Minibinder mutations against a DUF4145 domain-containing protein

A lysine near the C terminus of the target, a DUF4145 domain-containing protein from Gammaproteobacteria, meets a glutamate, an aspartate and an isoleucine of the starting binder all at once. It marks one end of a largely helical site that runs across a hydrophobic patch to a positively charged loop.

Target sequence: MNDIAYEQFINVEAEKLIEIFVGDVDQLVQILKAHLYTENFLEKIILATLIRGDKLIEKGNFSYHHKLLICESVDALPDTLVSSLRNLNKLRNKFAHQMDMQISEADVTKVGSPLGNEYTKLKKGKEGRVGYLYSTLLVTICSKLAKIAYHIEHENA

Starting binder sequence: SNEDIIDAGFAFVVALLASKKKNDEFLADFLQDIVDELREIVDPDSEEEMEDIDFLQDVVDALRSGEFTKEDKKSNYREILRVITRLLMKNN

The predicted pose of the binder on its target:
């Protein structure tokens, strides 16, 4: 693995995630942007794993749900992350229909609990800090997917 | 996996920049957990790796003492994440 290239990738992606979550950013805007961020990496995985993934992306007009199923079908993602991404998509859709809703700890747990022990570690010290738990969970999911996509793309090169 | 530490680094940097001063004790605890995990994987005989650990520990201590200003957070978040990533990559 090229350590310099990976460090540069990590720094670039950190700046993108800072842009999403830092400042007085509405929680709805945060999940919409995080959802788009993850969708872009699902597309990168499809492009990297399917011989004609370019045609599938270009012509298919597939939803987030379908892109996630395709990534699952090629065994590109851990089942725990697939479950979290599926629940992220559901939470984003719920939030889009109820734009003034407050994010509850239960909403966050539904997205994060499939990650198991890693989610337990993430919750440590964040009792009663739903906003921090929410943003740090979304960042964690985004970074996990981005790193998987990076490794797939650079393994196949 | 050890790459989960990098995810924690991302989450920490976002929390660090999004936070107000009243949250510095929480941030110190957050970074301390990352440092504790890194200590489990670094080479204790490597002067370079132990200097990187000491840098992160200094950030924890400054957060806990109230000496890590908003300007310090903006000036150091890239280096914090770079150090975490470098230590993981050297010992992966």

The binder has 92 residues. Its first helix lies along the middle of the site, its second meets the charged loop, and its fourth rests against the target's N-terminal region. All structures and binding effects here are computed predictions, not experimental findings. Each design is made from the best one so far, called the template, and compared with it.

Computed against the starting template, V13F is strongly negative for binding. The binder's V13, in the first helix, rests against target I18. With phenylalanine there, no reliable bound arrangement emerges, so the new contacts are unknown. The ring is probably too large for a space that suits valine.

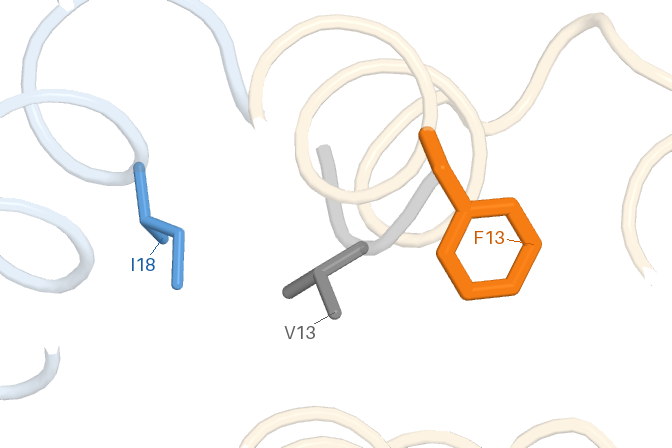
V13F beside target I18, with the variant laid onto the earlier design's pose, the old side chain in gray, the new one in orange and the target residue in blue. These views use one predicted model apiece and draw its polar contacts as dashes; a bond that most other predictions lack is treated as absent in the text.

For I6V, the predicted verdict is weaker binding. Isoleucine at this first-helix position touches target Y6, I10 and K147, whereas valine, one carbon shorter, reaches only K147. Farther along, binder A15 replaces S19 against target Y132. The lost nonpolar contact with the target's Y6 and I10 is the likely cost, and isoleucine stays.

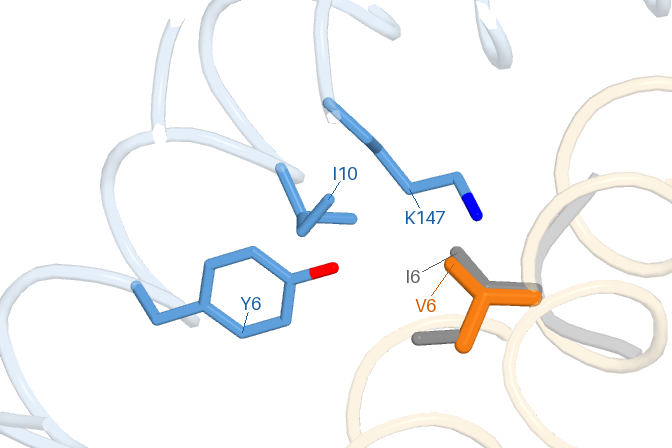
I6V with target Y6, I10 and K147.

The T85W design is predicted to associate with the target far less readily than the template. Binder T85 sits in the fourth helix against target E7, and the tryptophan variant cannot be placed on the target with confidence. An indole ring may simply need more room than these helices leave between them.

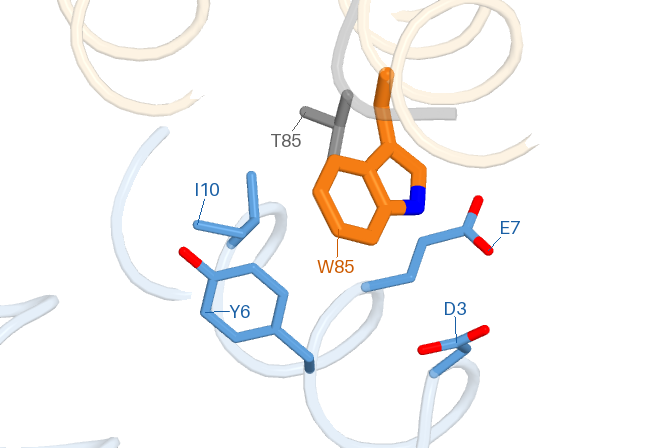
T85W with target D3, Y6, E7 and I10.

Against the template, M89T computes as positive for binding. Near the end of the binder's fourth helix, methionine spreads over target M1, D3 and Y6, while threonine touches only Y6. The contacts alone do not explain the gain, though holding a long, flexible side chain against the target's terminus may cost more than it returns. M89T is carried forward in the template.

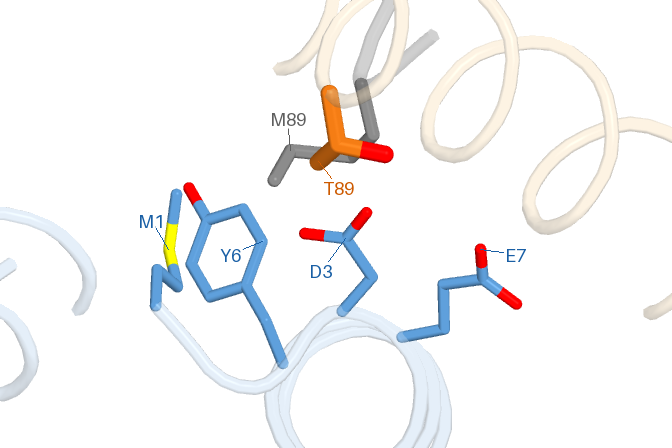
M89T with target M1, D3, Y6 and E7.

With E3Q in the binder, predicted binding worsens sharply. The glutamate, early in the first helix, forms a salt bridge and a backbone hydrogen bond with target K147, and also hydrogen-bonds to target Y6. Glutamine bonds to both residues but has no charge for the salt bridge. Elsewhere, binder V14 gains contact with target I18, and binder S19 leaves target Y132. The result suggests that a neutral hydrogen bond cannot replace this charge pair, and the template keeps its glutamate.

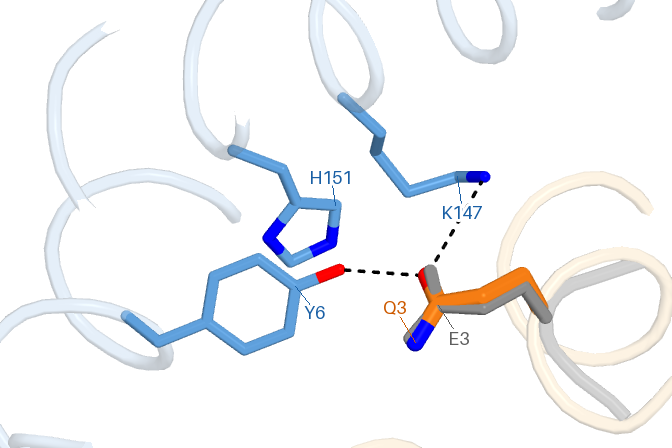
E3Q with target Y6, K147 and H151.

The N23D design is expected to associate more readily than the template. Asparagine, in the binder's second helix, hydrogen-bonds to target R129 and Y132 and lies against the tyrosine. Aspartate keeps the Y132 interactions but loses the bond to R129. Binder V14 also picks up target I18, while binder S19 slips off Y132. No salt bridge appears at the aspartate, so any benefit from its charge is presumably a longer-range attraction to the target's K124, K126 and R129. N23D joins M89T in the template.

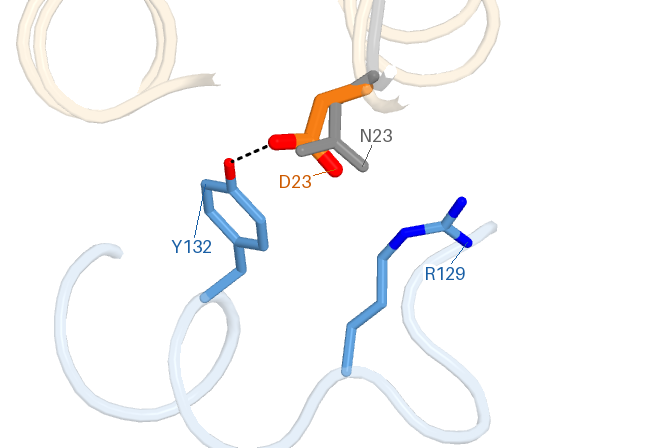
N23D with target R129 and Y132.

The computed effect of L81P, relative to the template, is strongly negative for binding. Leucine in the binder's fourth helix covers target I10, and proline makes no lasting contact. Lacking a backbone NH, proline probably distorts the helix as well. The changes reach the first helix, where binder I6 loses target Y6 and K147, and binder D7 no longer lies against target K144. New packing by binder E3, V14 and R78, on target K147, S135 and E15 respectively, does not compensate.

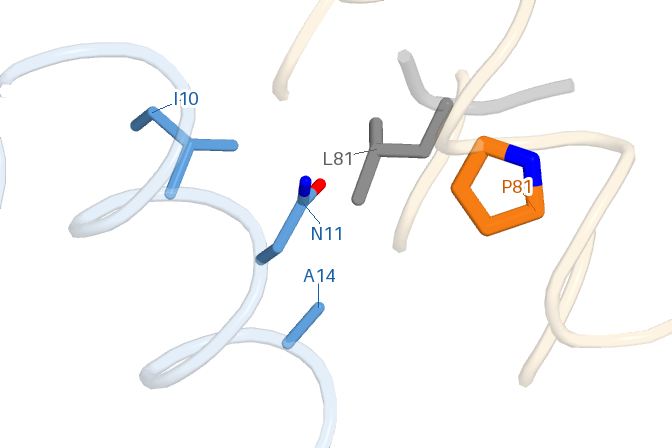
L81P with target I10, N11 and A14.

The modelled verdict on F10M is improved binding. In the middle of the binder's first helix, phenylalanine contacts target I10, E13, A14, L17 and S143, and methionine keeps all but L17. Around it, binder I6 gains target I10 and binder V14 gains target L17, although binder V13 loses target I18. A side chain less bulky and rigid than the ring seems to let its neighbours settle better. The template now carries F10M/N23D/M89T.

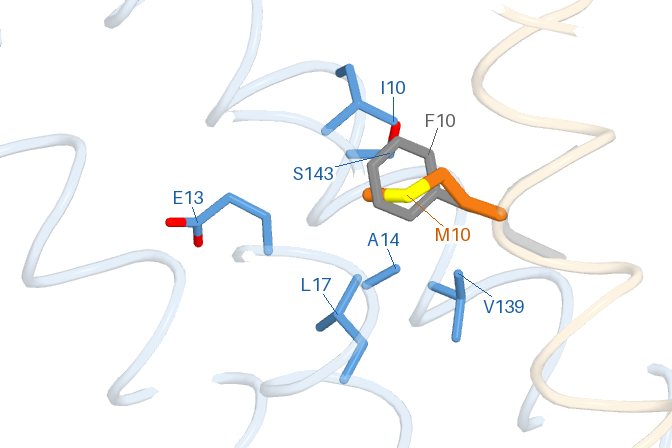
F10M with target I10, E13, A14, L17, V139 and S143.

The T85R design is predicted to engage the target less readily than the template, in which this fourth-helix threonine touches target Y6 and E7. Arginine makes a salt bridge with E7 but gives up Y6. Binder I6 and T89 also lose that tyrosine, and I6 loses target I10. As with tryptophan, size is the likely problem, and the new charge pair apparently does not repay the disturbed packing. Threonine stays.

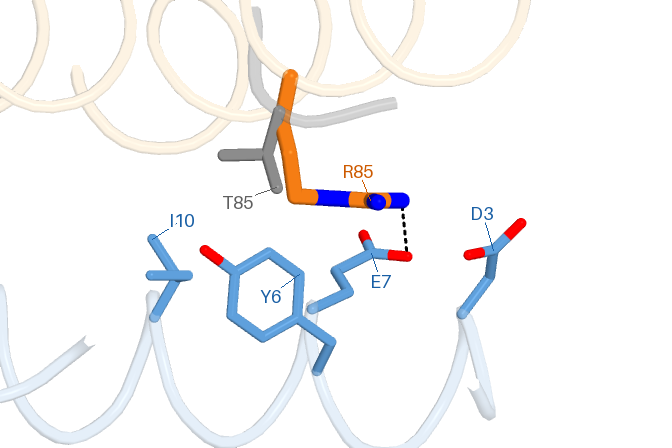
T85R with target D3, Y6, E7 and I10.

Computed against the template, S19G is flat for binding. This residue lies in the loop between the binder's first and second helices and only grazes target Y132, whether it is serine or glycine. Removing the side chain appears to take little from the interface, and the template is unchanged.

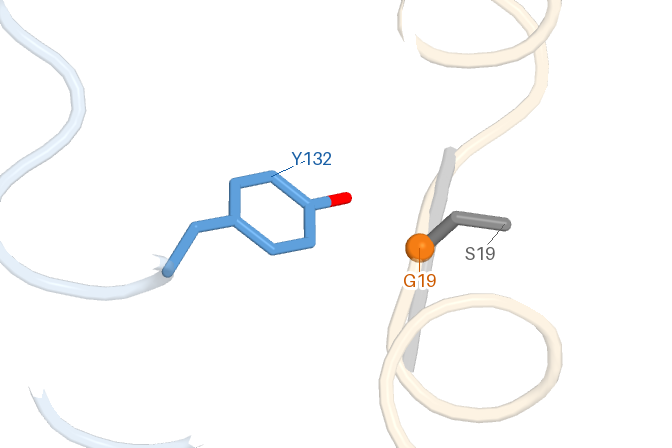
S19G with target Y132.

With F30E in the binder, predicted binding holds steady. The second-helix phenylalanine just brushes target K126 and T136, whereas glutamate forms a salt bridge with K126. However, binder D33 loses its salt bridge to target K124, and binder Y77 loses its hydrogen bond to target E15. The gain and the losses may cancel, and the mutation is not kept.

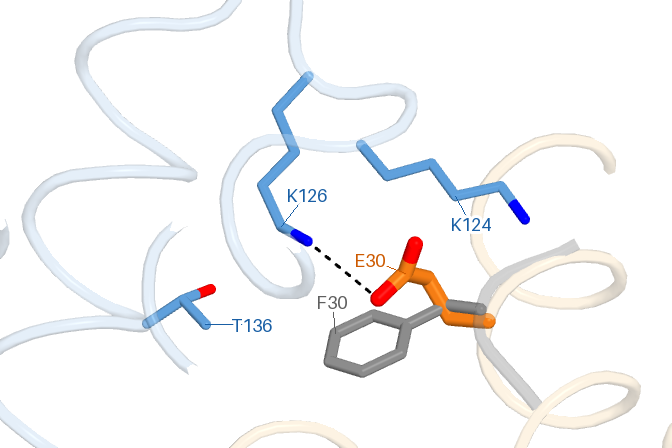
F30E with target K124, K126 and T136.

The D4E design is expected to associate about as readily as the template. Aspartate in the binder's first helix pairs with target K144 but also lies against the like-charged target E118. Glutamate stays beside E118 and loses the salt bridge. That bridge seems to be worth little, perhaps because binder D7 also pairs with K144. Aspartate is retained.

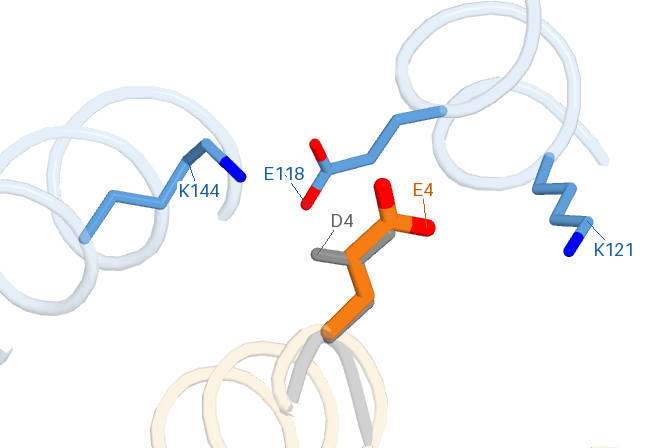
D4E with target E118, K121 and K144.

Compared with the template, V14Y computes as strongly negative for binding. This first-helix valine sits in the hydrophobic patch formed by target L17, I18, F21 and V139. Tyrosine keeps F21 and V139, extends to target V22, S135 and T136, and hydrogen-bonds to S135, but it leaves L17 and I18. Binder L17 also loses target V22, and binder Y77 loses its bond to target E15, although binder D23 gains a salt bridge with target R129. The large ring probably spoils a close fit that the added polar contacts cannot replace.

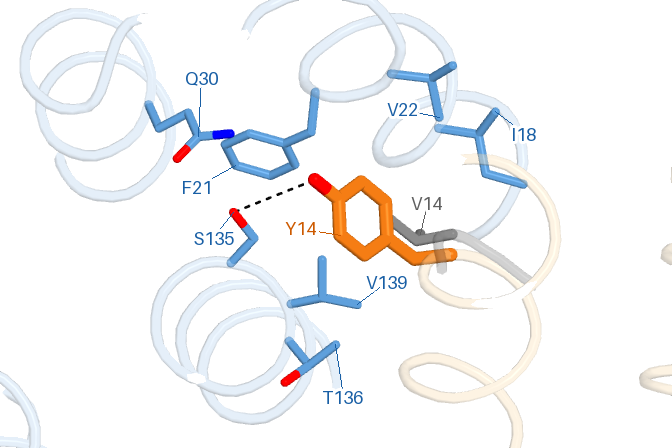
V14Y with target I18, F21, V22, S135, T136 and V139.

For A11S, the predicted verdict is steady binding. Alanine in the binder's first helix lies against target T136 and V139. Serine stays on T136 and hydrogen-bonds to its backbone and to target T140, but no longer touches V139. The new bonds may only just repay the cost of taking a hydroxyl out of water. The template keeps alanine.

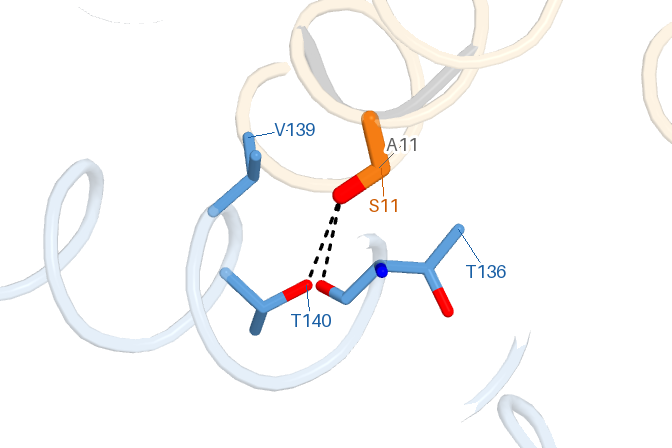
A11S with target T136, V139 and T140.

The M10L design is modelled as associating about as readily as the template. Methionine in the binder's first helix reaches target I10, E13, A14 and S143, while leucine keeps only A14, and binder V14 loses target L17. The thinner contacts do not explain the even result, but it fits the idea that avoiding the aromatic ring matters more here than the choice between these nonpolar chains. Methionine stays.

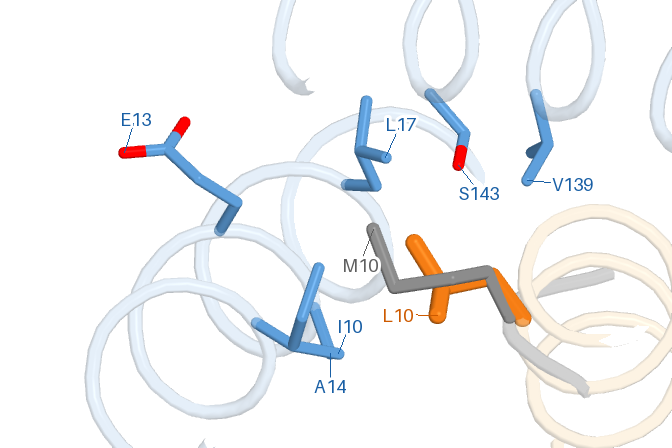
M10L with target I10, E13, A14, L17, V139 and S143.

The computed outcome of I6M against the template is flat for binding. Of the first-helix isoleucine's partners, target Y6, I10 and K147, methionine keeps I10 and K147. Binder E3 also loses its hydrogen bond to target Y6. Since valine fails to reach target I10 and fares worse, sufficient length may be what this position needs. The mutation is not carried forward.

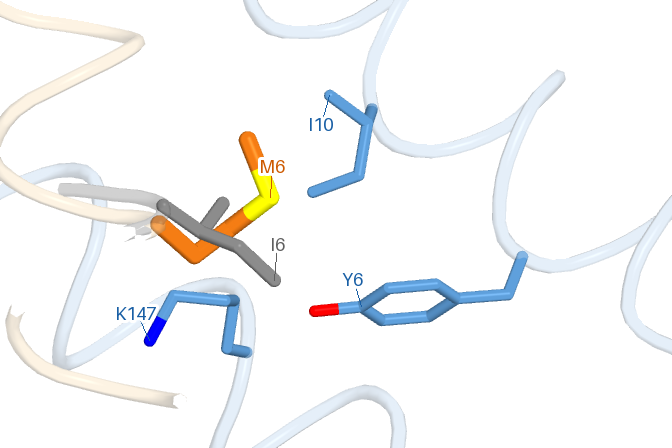
I6M with target Y6, I10 and K147.

The E3D design is predicted to bind about as readily as the template, which remains in place. The shorter acid in the binder's first helix loses the hydrogen bond to target Y6, but lies against target K147 and keeps the salt bridge and backbone hydrogen bond there. Glutamine keeps the Y6 bond without the charge and fares far worse, so the comparison points to charge as the important feature.

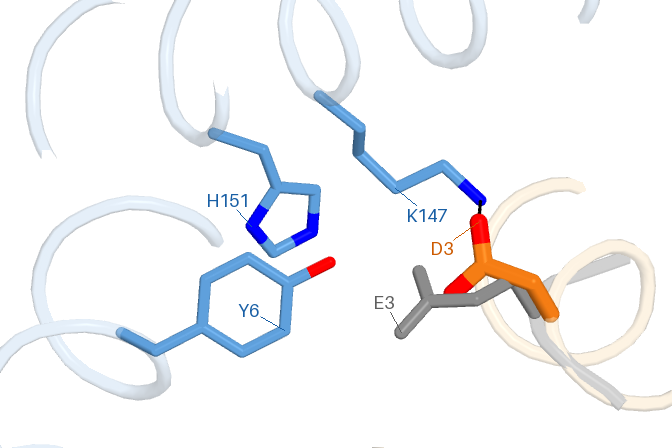
E3D with target Y6, K147 and H151.

The best design overall is F10M/N23D/M89T. It is predicted to bind far better than the starting design, and its interface is modelled with confidence.

Final binder sequence: SNEDIIDAGMAFVVALLASKKKDDEFLADFLQDIVDELREIVDPDSEEEMEDIDFLQDVVDALRSGEFTKEDKKSNYREILRVITRLLTKNN

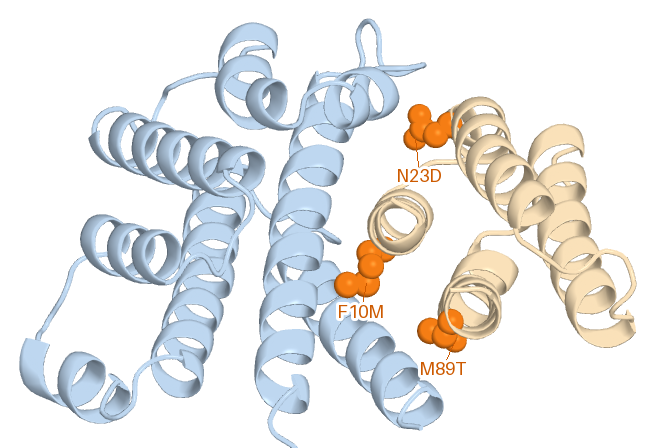
The whole final complex, with the target in pale blue, the binder in pale orange and the side chains of F10M/N23D/M89T as orange spheres.

The predictions favor a binder whose first helix brings acids to the target's lysines and modestly sized nonpolar side chains to its hydrophobic patch. Binder position 3 needs a negative charge for target K147, from either glutamate or aspartate, alongside binder D7, which pairs with target K144 and K147. Position 6 suits isoleucine or methionine, long enough to reach target I10. Position 10 suits methionine or leucine, position 11 accepts alanine or serine, and positions 13 and 14 do much better with valine than with the aromatics tried.

On the flanks, the predictions favor aspartate at binder position 23 beside target Y132, leucine at 81 over target I10, and compact threonines at 85 and 89 against target Y6. Binder F26 and D33 on the charged loop, and Y77 and R78 at target E15, also belong to the modelled interface, although no mutation tests them. Binder positions 4, 19 and 30 tolerate the changes tried. The things to avoid are bulky side chains at 13, 14 and 85, a shorter one at 6, a neutral one at 3, and proline within the fourth helix. An added hydrogen bond or salt bridge is not expected to help when it displaces the packing around it.